Side-chain replacements in a nanobody against the copper chaperone PCu(A)C

The starting design was a 118-residue nanobody, modelled against a surface of strands and loops on its target, the copper chaperone PCu(A)C from Sphingomonadales. All structures and binding effects described here were predicted by computation, and none was measured.

Target sequence: MLKKMRKSHSRQAMLGFLAVLAACDTSPRVEAEDAVITLPALAGRPGAAYFRLETNQAGDRLLRVETDAAGRAELHETMTAGGMAGMAPLASAPFDTDGTLAFTPGGRHAMLFDMKPGFAAGSKAKMTFTFEKAPPLTIVADVRGPGQGSADHQGH

Starting nanobody: QLQLVESGGGLVQAGGSLRLSCTASGSFFEMGWFRQGPGKEREFVASIFVSLGIIYYADSVKGRFTISRDNAKNTLYLQMNSLKSEDTAVYYCAASTTPDVTPPFNHWGKGTRVTVSS

Computed backbone of the complex, before any changes:
Amino acid sequence: MLKKMRKSHSRQAMLGFLAVLAACDTSPRVEAEDAVITLPALAGRPGAAYFRLETNQAGDRLLRVETDAAGRAELHETMTAGGMAGMAPLASAPFDTDGTLAFTPGGRHAMLFDMKPGFAAGSKAKMTFTFEKAPPLTIVADVRGPGQGSADHQGH
Amino acid sequence: QLQLVESGGGLVQAGGSLRLSCTASGSFFEMGWFRQGPGKEREFVASIFVSLGIIYYADSVKGRFTISRDNAKNTLYLQMNSLKSEDTAVYYCAASTTPDVTPPFNHWGKGTRVTVSS
Repeated sequence: MLKKMRKSHSRQAMLGFLAVLAACDTSPRVEAEDAVITLPALAGRPGAAYFRLETNQAGDRLLRVETDAAGRAELHETMTAGGMAGMAPLASAPFDTDGTLAFTPGGRHAMLFDMKPGFAAGSKAKMTFTFEKAPPLTIVADVRGPGQGSADHQGH
Repeated sequence: QLQLVESGGGLVQAGGSLRLSCTASGSFFEMGWFRQGPGKEREFVASIFVSLGIIYYADSVKGRFTISRDNAKNTLYLQMNSLKSEDTAVYYCAASTTPDVTPPFNHWGKGTRVTVSS
């Protein structure tokens, strides 16, 4: 029993040491994927932004989203209370314990106010994410038509 | 059973006022008013995000129409002031059950007719 545990601890210590060497850069950083802006169905109405983020920084949180396609953005989540459906503002959104954060249709979104002209479906827009710990991240998002938050092109 | 029932339409003189009501059965993320004039396509009038309280108006009605809601009665209102002949239309209550900010309205009432005489 003790000899097997000692060998296991030695092997775990060797693996732990190698993992530390493999993680030489511990600077906080975030990566984004699947970033989409959906246009409003009616002019003057808000748009939405959806995205997935991954961090290497435990305990970080998303504070703000900005885009050149809109005047301002607010973070919201879908909620149900007492059988009533609704949306509630989020001051911030923490990353899950696995380092992921998802904003998807039917869940969380960035509500985009004062949508700017010149961003048609199929175009690109910049998005900037501000975090509590990591440096700001700027990426390119795809602009899609109303209700197109998920990639679903049927050709019809 | 998700239903929207409009009332309050009628005949009114130009410059007059009218209040439309829409009683909802069920829960919606957004509610609003659309209208369709004779020979015209249906057009947006006003909307409210129910829980957020954010309101939008078409440019043609800003300053004349006011959207509001009585949460206890689950009833949406449209107060229409300074009515013009071009406001003549069937007015539809509309709502969205989809939490996504941008989906089109997916529930519609049968409409209530407003006629503005000159």

Numbering runs sequentially along each chain and follows no antibody scheme. The nanobody's Phe29, Leu52 and Val101 gathered around target Met87, with the latter two also reaching Met111. Its Asp100 and Thr102 hydrogen-bonded to target Tyr50 and Thr38, respectively, and its Glu30 formed a salt bridge with target Arg45. Each variant was built on the best design so far, called the reference, and compared with it.

Pro103Ala was predicted to improve binding and was carried forward. Neither residue made steady contact with the target, but binder Ser47 gained a hydrogen bond to target Arg45. Removing proline's backbone constraint may have let the nanobody settle differently.

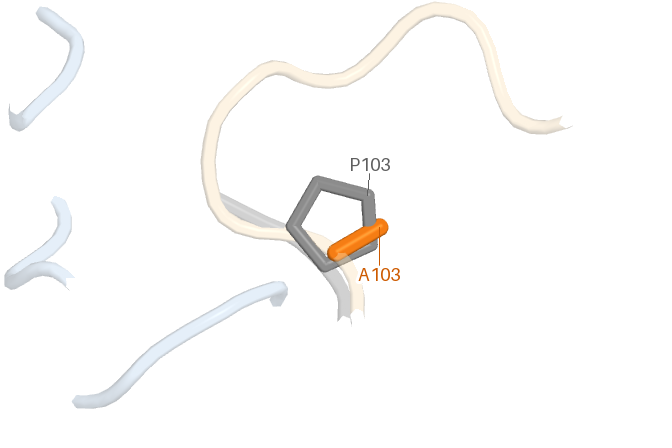
Pro103Ala, with the old side chain gray and the new one orange; target residues, blue in other close-ups, are too distant to appear. In every panel, a dashed line is a polar contact in that particular model; the description keeps to bonds found in a majority of the models.

Ile54Leu was predicted to be neutral, so the reference stood. Both isomers lay against target Met111 and Phe113, a hydrophobic patch apparently indifferent to where the side chain branched.

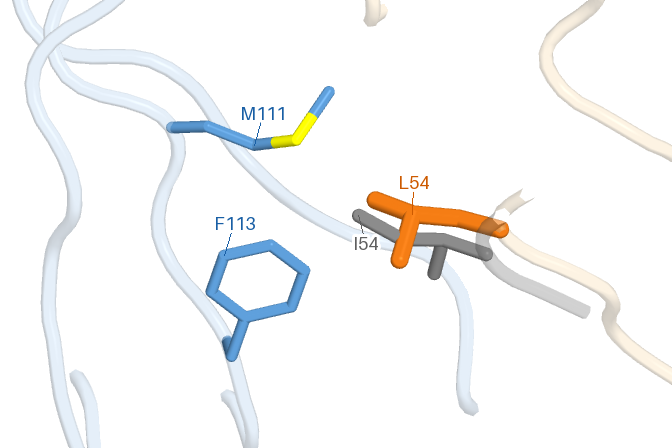
Ile54Leu beside target Met111 and Phe113.

With Val101Tyr, predicted affinity rose, and this variant became the reference. Valine had touched target Ala48, Met87, His109 and Met111. Tyrosine kept those neighbours, added Pro46 and Gly47, and hydrogen-bonded to the Gly47 backbone. The ring probably filled this largely nonpolar site more completely.

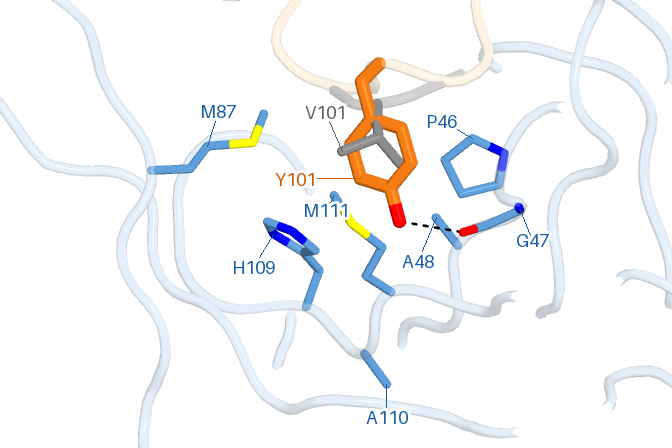
Val101Tyr among target Pro46, Gly47, Ala48, Met87, His109 and Met111.

Phe28Ala, Ile54Leu and Tyr101Phe together were predicted to be beneficial, and all three were kept. Position 28 only grazed target Ala85 before and after, and position 54 stayed against target Phe113. Phe101 retained tyrosine's packing without its hydrogen bond, while binder Asp100 gained contacts with target Thr38, Pro105 and Gln148. This comparison could not assign the gain to any one replacement.

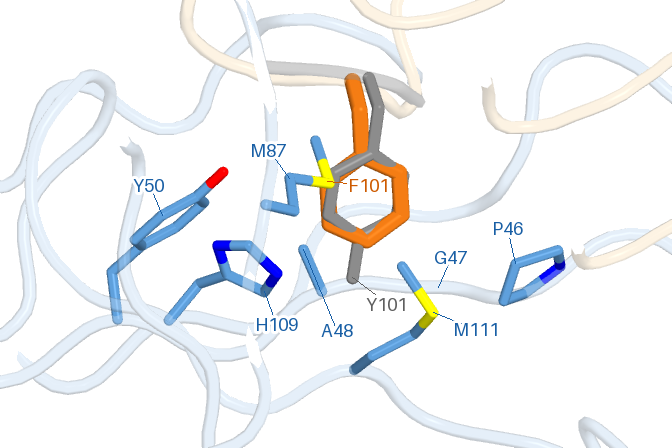
Tyr101Phe with target Pro46, Gly47, Ala48, Met87, His109 and Met111.

Phe101Val was predicted to impair binding and was not kept. Valine still reached target Pro46, Met87, His109 and Met111 but lost Gly47 and Ala48, supporting the idea that this site rewarded the reach of a ring.

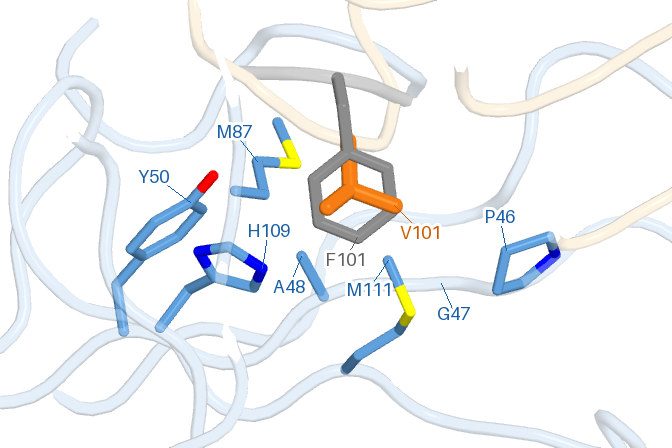
Phe101Val near target Pro46, Gly47, Ala48, Met87, His109 and Met111.

The variant combining Leu52Tyr, Leu54Phe and Thr102Leu was predicted to bind far worse and was set aside. The nanobody shifted, and Tyr52 lost target His76 and Met111, both of which Phe54 now touched. Leu102, lacking a hydroxyl, gave up threonine's hydrogen bond to target Thr38, and the bonds to the Ala41 and Gly147 backbones went too. Any of these changes could have contributed.

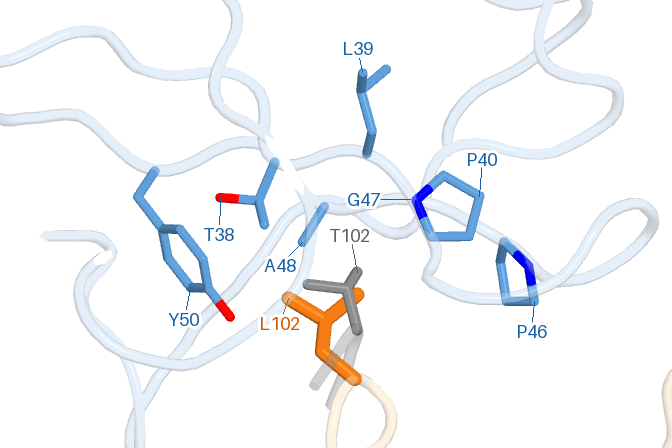
Thr102Leu with target Thr38, Leu39, Pro40, Gly47, Ala48 and Tyr50.

With Glu30His, Leu52Arg and Phe101Arg, predicted affinity fell steeply, and the reference stayed. The nanobody could not be placed reliably, so its new contacts were unknown. Plausibly, removing the acidic partner of target Arg45 while bringing positive charges to two nonpolar sites was too costly.

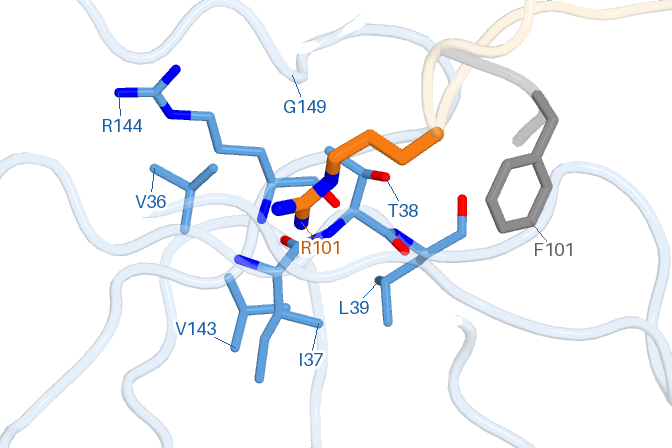
Phe101Arg, with the variant laid onto the earlier design's pose, near target Val36, Ile37, Thr38, Leu39 and Arg144.

Phe101Tyr was predicted to be neutral, and phenylalanine remained. The ring had the same neighbours, and the hydrogen bond to target Gly47 returned without evident benefit, perhaps because it only repaid the cost of taking a hydroxyl out of water. Since Ile54Leu had also been neutral, this hinted at Phe28Ala behind the earlier combined gain, though that replacement was never tried alone.

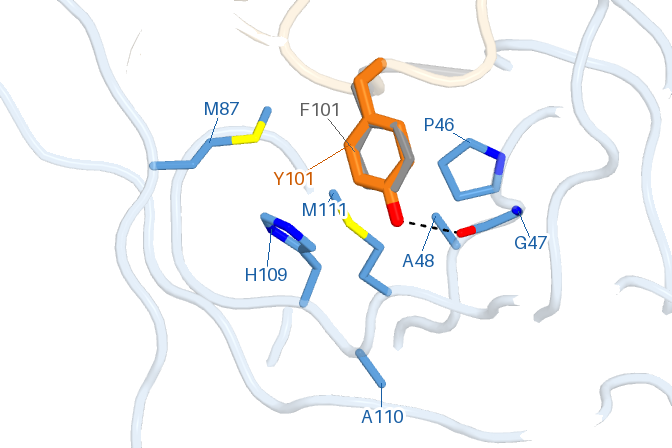
Phe101Tyr among target Pro46, Gly47, Ala48, Met87, His109 and Met111.

Phe29Tyr left predicted affinity about the same and was not adopted. Either ring rested on target Thr78, Ala85, Gly86 and Met87, and the added hydroxyl found no bonding partner on the target.

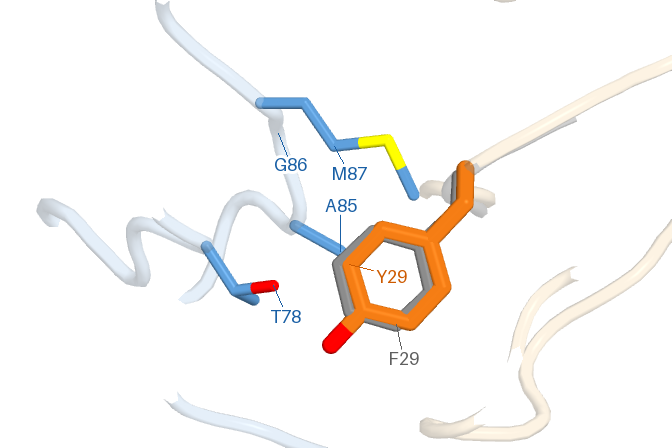
Phe29Tyr against target Thr78, Ala85, Gly86 and Met87.

Leu52Tyr on its own was predicted to be strongly deleterious, so leucine stayed. It had nestled among target His76, Met87, Ala88 and Met111, whereas tyrosine lost the last two and reached Pro89. Binder Ser27 also lost its hydrogen bond to target Ala85, and binder Phe29 parted from target Thr78. The larger side chain seemed unable to fit without disturbing the surrounding interface.

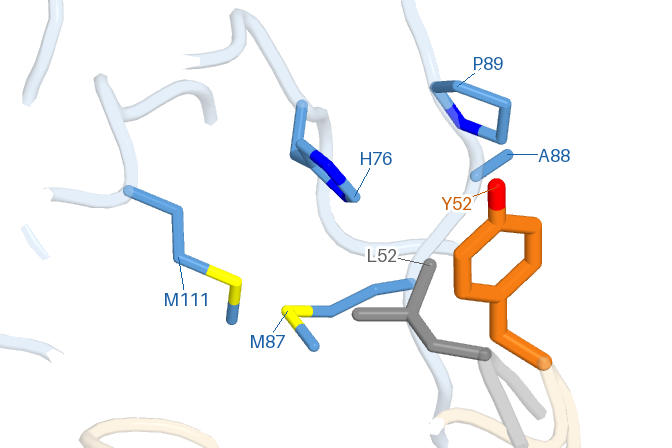
Leu52Tyr with target His76, Met87, Ala88, Pro89 and Met111.

Thr102His was predicted to impair binding severely and was dropped. Threonine had fitted against target Thr38, Leu39, Pro40, Gly47 and Ala48. Histidine touched only Thr38 and Tyr50, exchanging the original hydrogen bonds for one to Tyr50. Polarity alone was apparently not enough in a niche suited to a small residue.

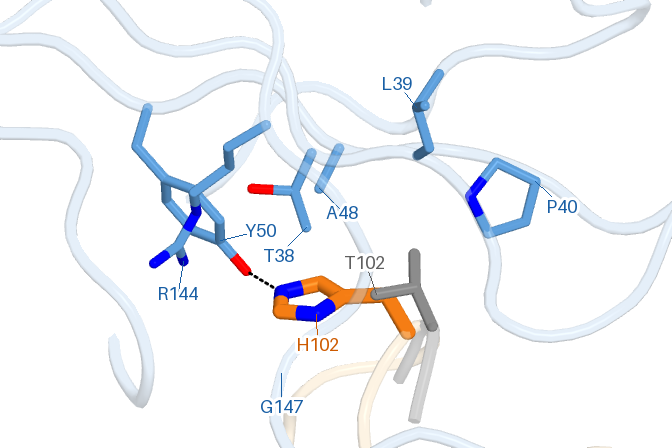
Thr102His near target Thr38, Leu39, Pro40, Ala48, Tyr50 and Gly147.

The variant carrying Tyr56Arg, Asp100Ile and Thr102Asn was predicted to bind much worse and was discarded. No dependable arrangement of the complex emerged. In the reference, Tyr56 lay against target Arg45 and Pro46, where arginine might be repelled, and Asp100 hydrogen-bonded to target Thr38, Tyr50, Gln148 and Gly149, which isoleucine's side chain could not do. With Thr102 also changed, the causes could not be separated.

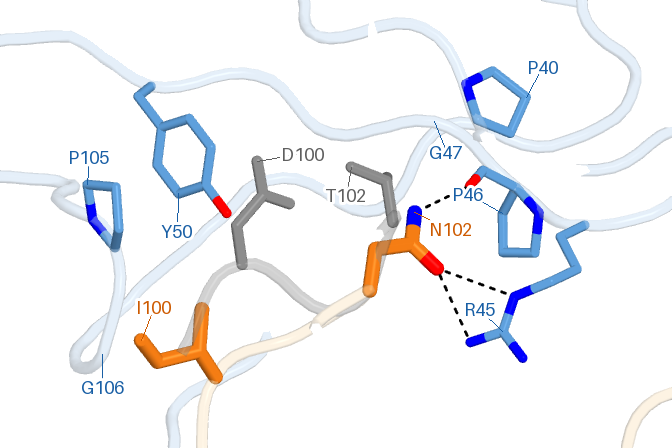
Thr102Asn and Asp100Ile with target Pro40, Arg45, Pro46, Gly47, Tyr50 and Pro105.

With Thr102Phe, predicted affinity fell sharply, and threonine was retained. The modelling gave no trustworthy placement from which to read contacts. A bulky ring without a hydroxyl presumably could neither enter threonine's niche nor bond to target Thr38.

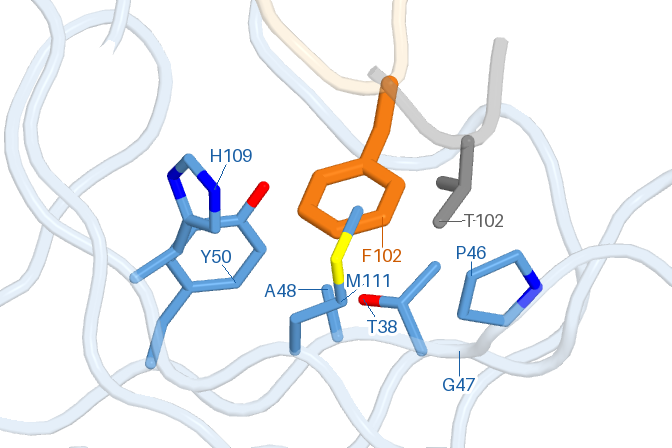
Thr102Phe with target Thr38, Pro46, Gly47, Ala48 and Tyr50.

Leu52Gly was predicted to be highly deleterious and was not kept. Of leucine's contacts, only a faint one with target Met87 survived, and the nanobody moved on the surface. Taken with the tyrosine result, this suggested that the site needed filling, but by a side chain of moderate size.

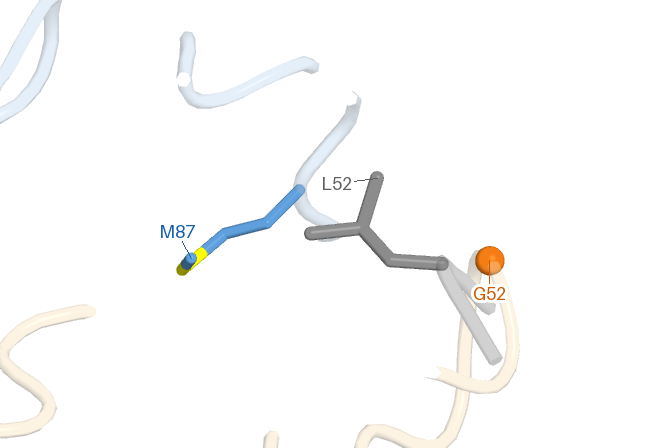
Leu52Gly beside target Met87, with the old binder laid onto the new pose.

Phe29Ile, Glu30Asp and Pro99Met together were predicted to impair binding, leaving the reference unchanged. In a shifted pose, Ile29 lost target Thr78 and Met87, Asp30 preserved the salt bridge to target Arg45, and Met99 traded target Pro105 for Met87, His109 and a backbone hydrogen bond with Gly106. The new contacts apparently did not offset the losses, though no single replacement could be blamed.

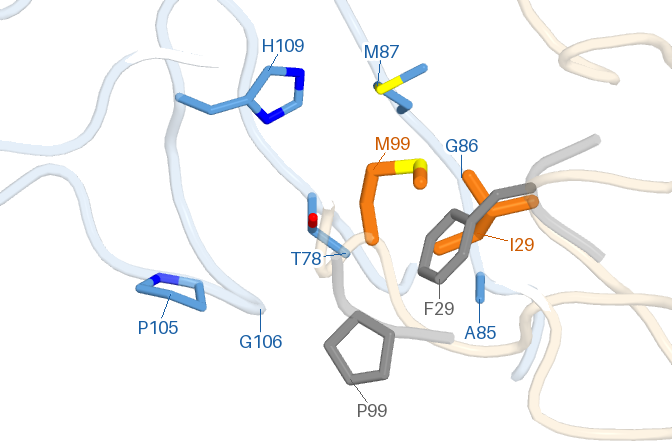
Phe29Ile and Pro99Met with target Thr78, Ala85, Gly86, Met87, Pro105, Gly106 and His109.

Ala28Trp was predicted to be deleterious, and alanine stayed. Both residues merely brushed target Ala85, so their own contacts did not explain the result. Binder Phe49 lost target Met111 and binder Leu52 lost target Ala88, suggesting an indirect cost of the added bulk.

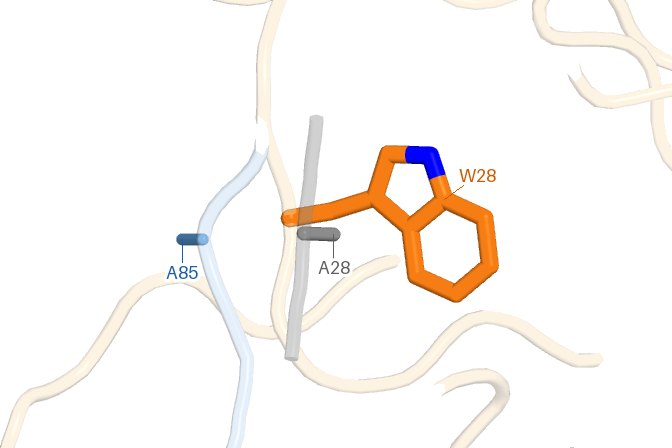
Ala28Trp beside target Ala85.

The best design overall was the variant that introduced Phe28Ala, Ile54Leu and Tyr101Phe. Relative to the start it carried Phe28Ala, Ile54Leu, Val101Phe and Pro103Ala, and it was predicted to bind far better, with a confidently modelled interface.

Final nanobody: QLQLVESGGGLVQAGGSLRLSCTASGSAFEMGWFRQGPGKEREFVASIFVSLGLIYYADSVKGRFTISRDNAKNTLYLQMNSLKSEDTAVYYCAASTTPDFTAPFNHWGKGTRVTVSS

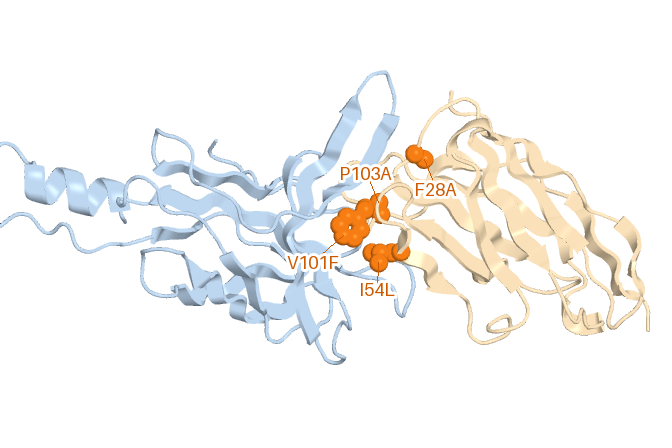
The whole final complex, with the target pale blue, the binder pale orange and side chains that differ from the start as orange spheres.

Against this target, the predictions favored an interface carried by binder positions 52, 101 and 102. The nonpolar surface around target Met87 and Met111 was best served by a medium-sized leucine at 52 and an aromatic ring, phenylalanine or tyrosine, at 101. The niche beside target Thr38 suited a small, hydrogen-bonding threonine at 102. Position 29 accepted phenylalanine or tyrosine, and 54 leucine or isoleucine. Binder Glu30 and Asp100 supplied a salt bridge and hydrogen bonds, though neither was varied alone, and alanine suited the peripheral positions 28 and 103. The predictions argued against bulk at 28 or 102, tyrosine or glycine at 52, shrinking 101 to valine and, less certainly, placing charges on the nonpolar surface.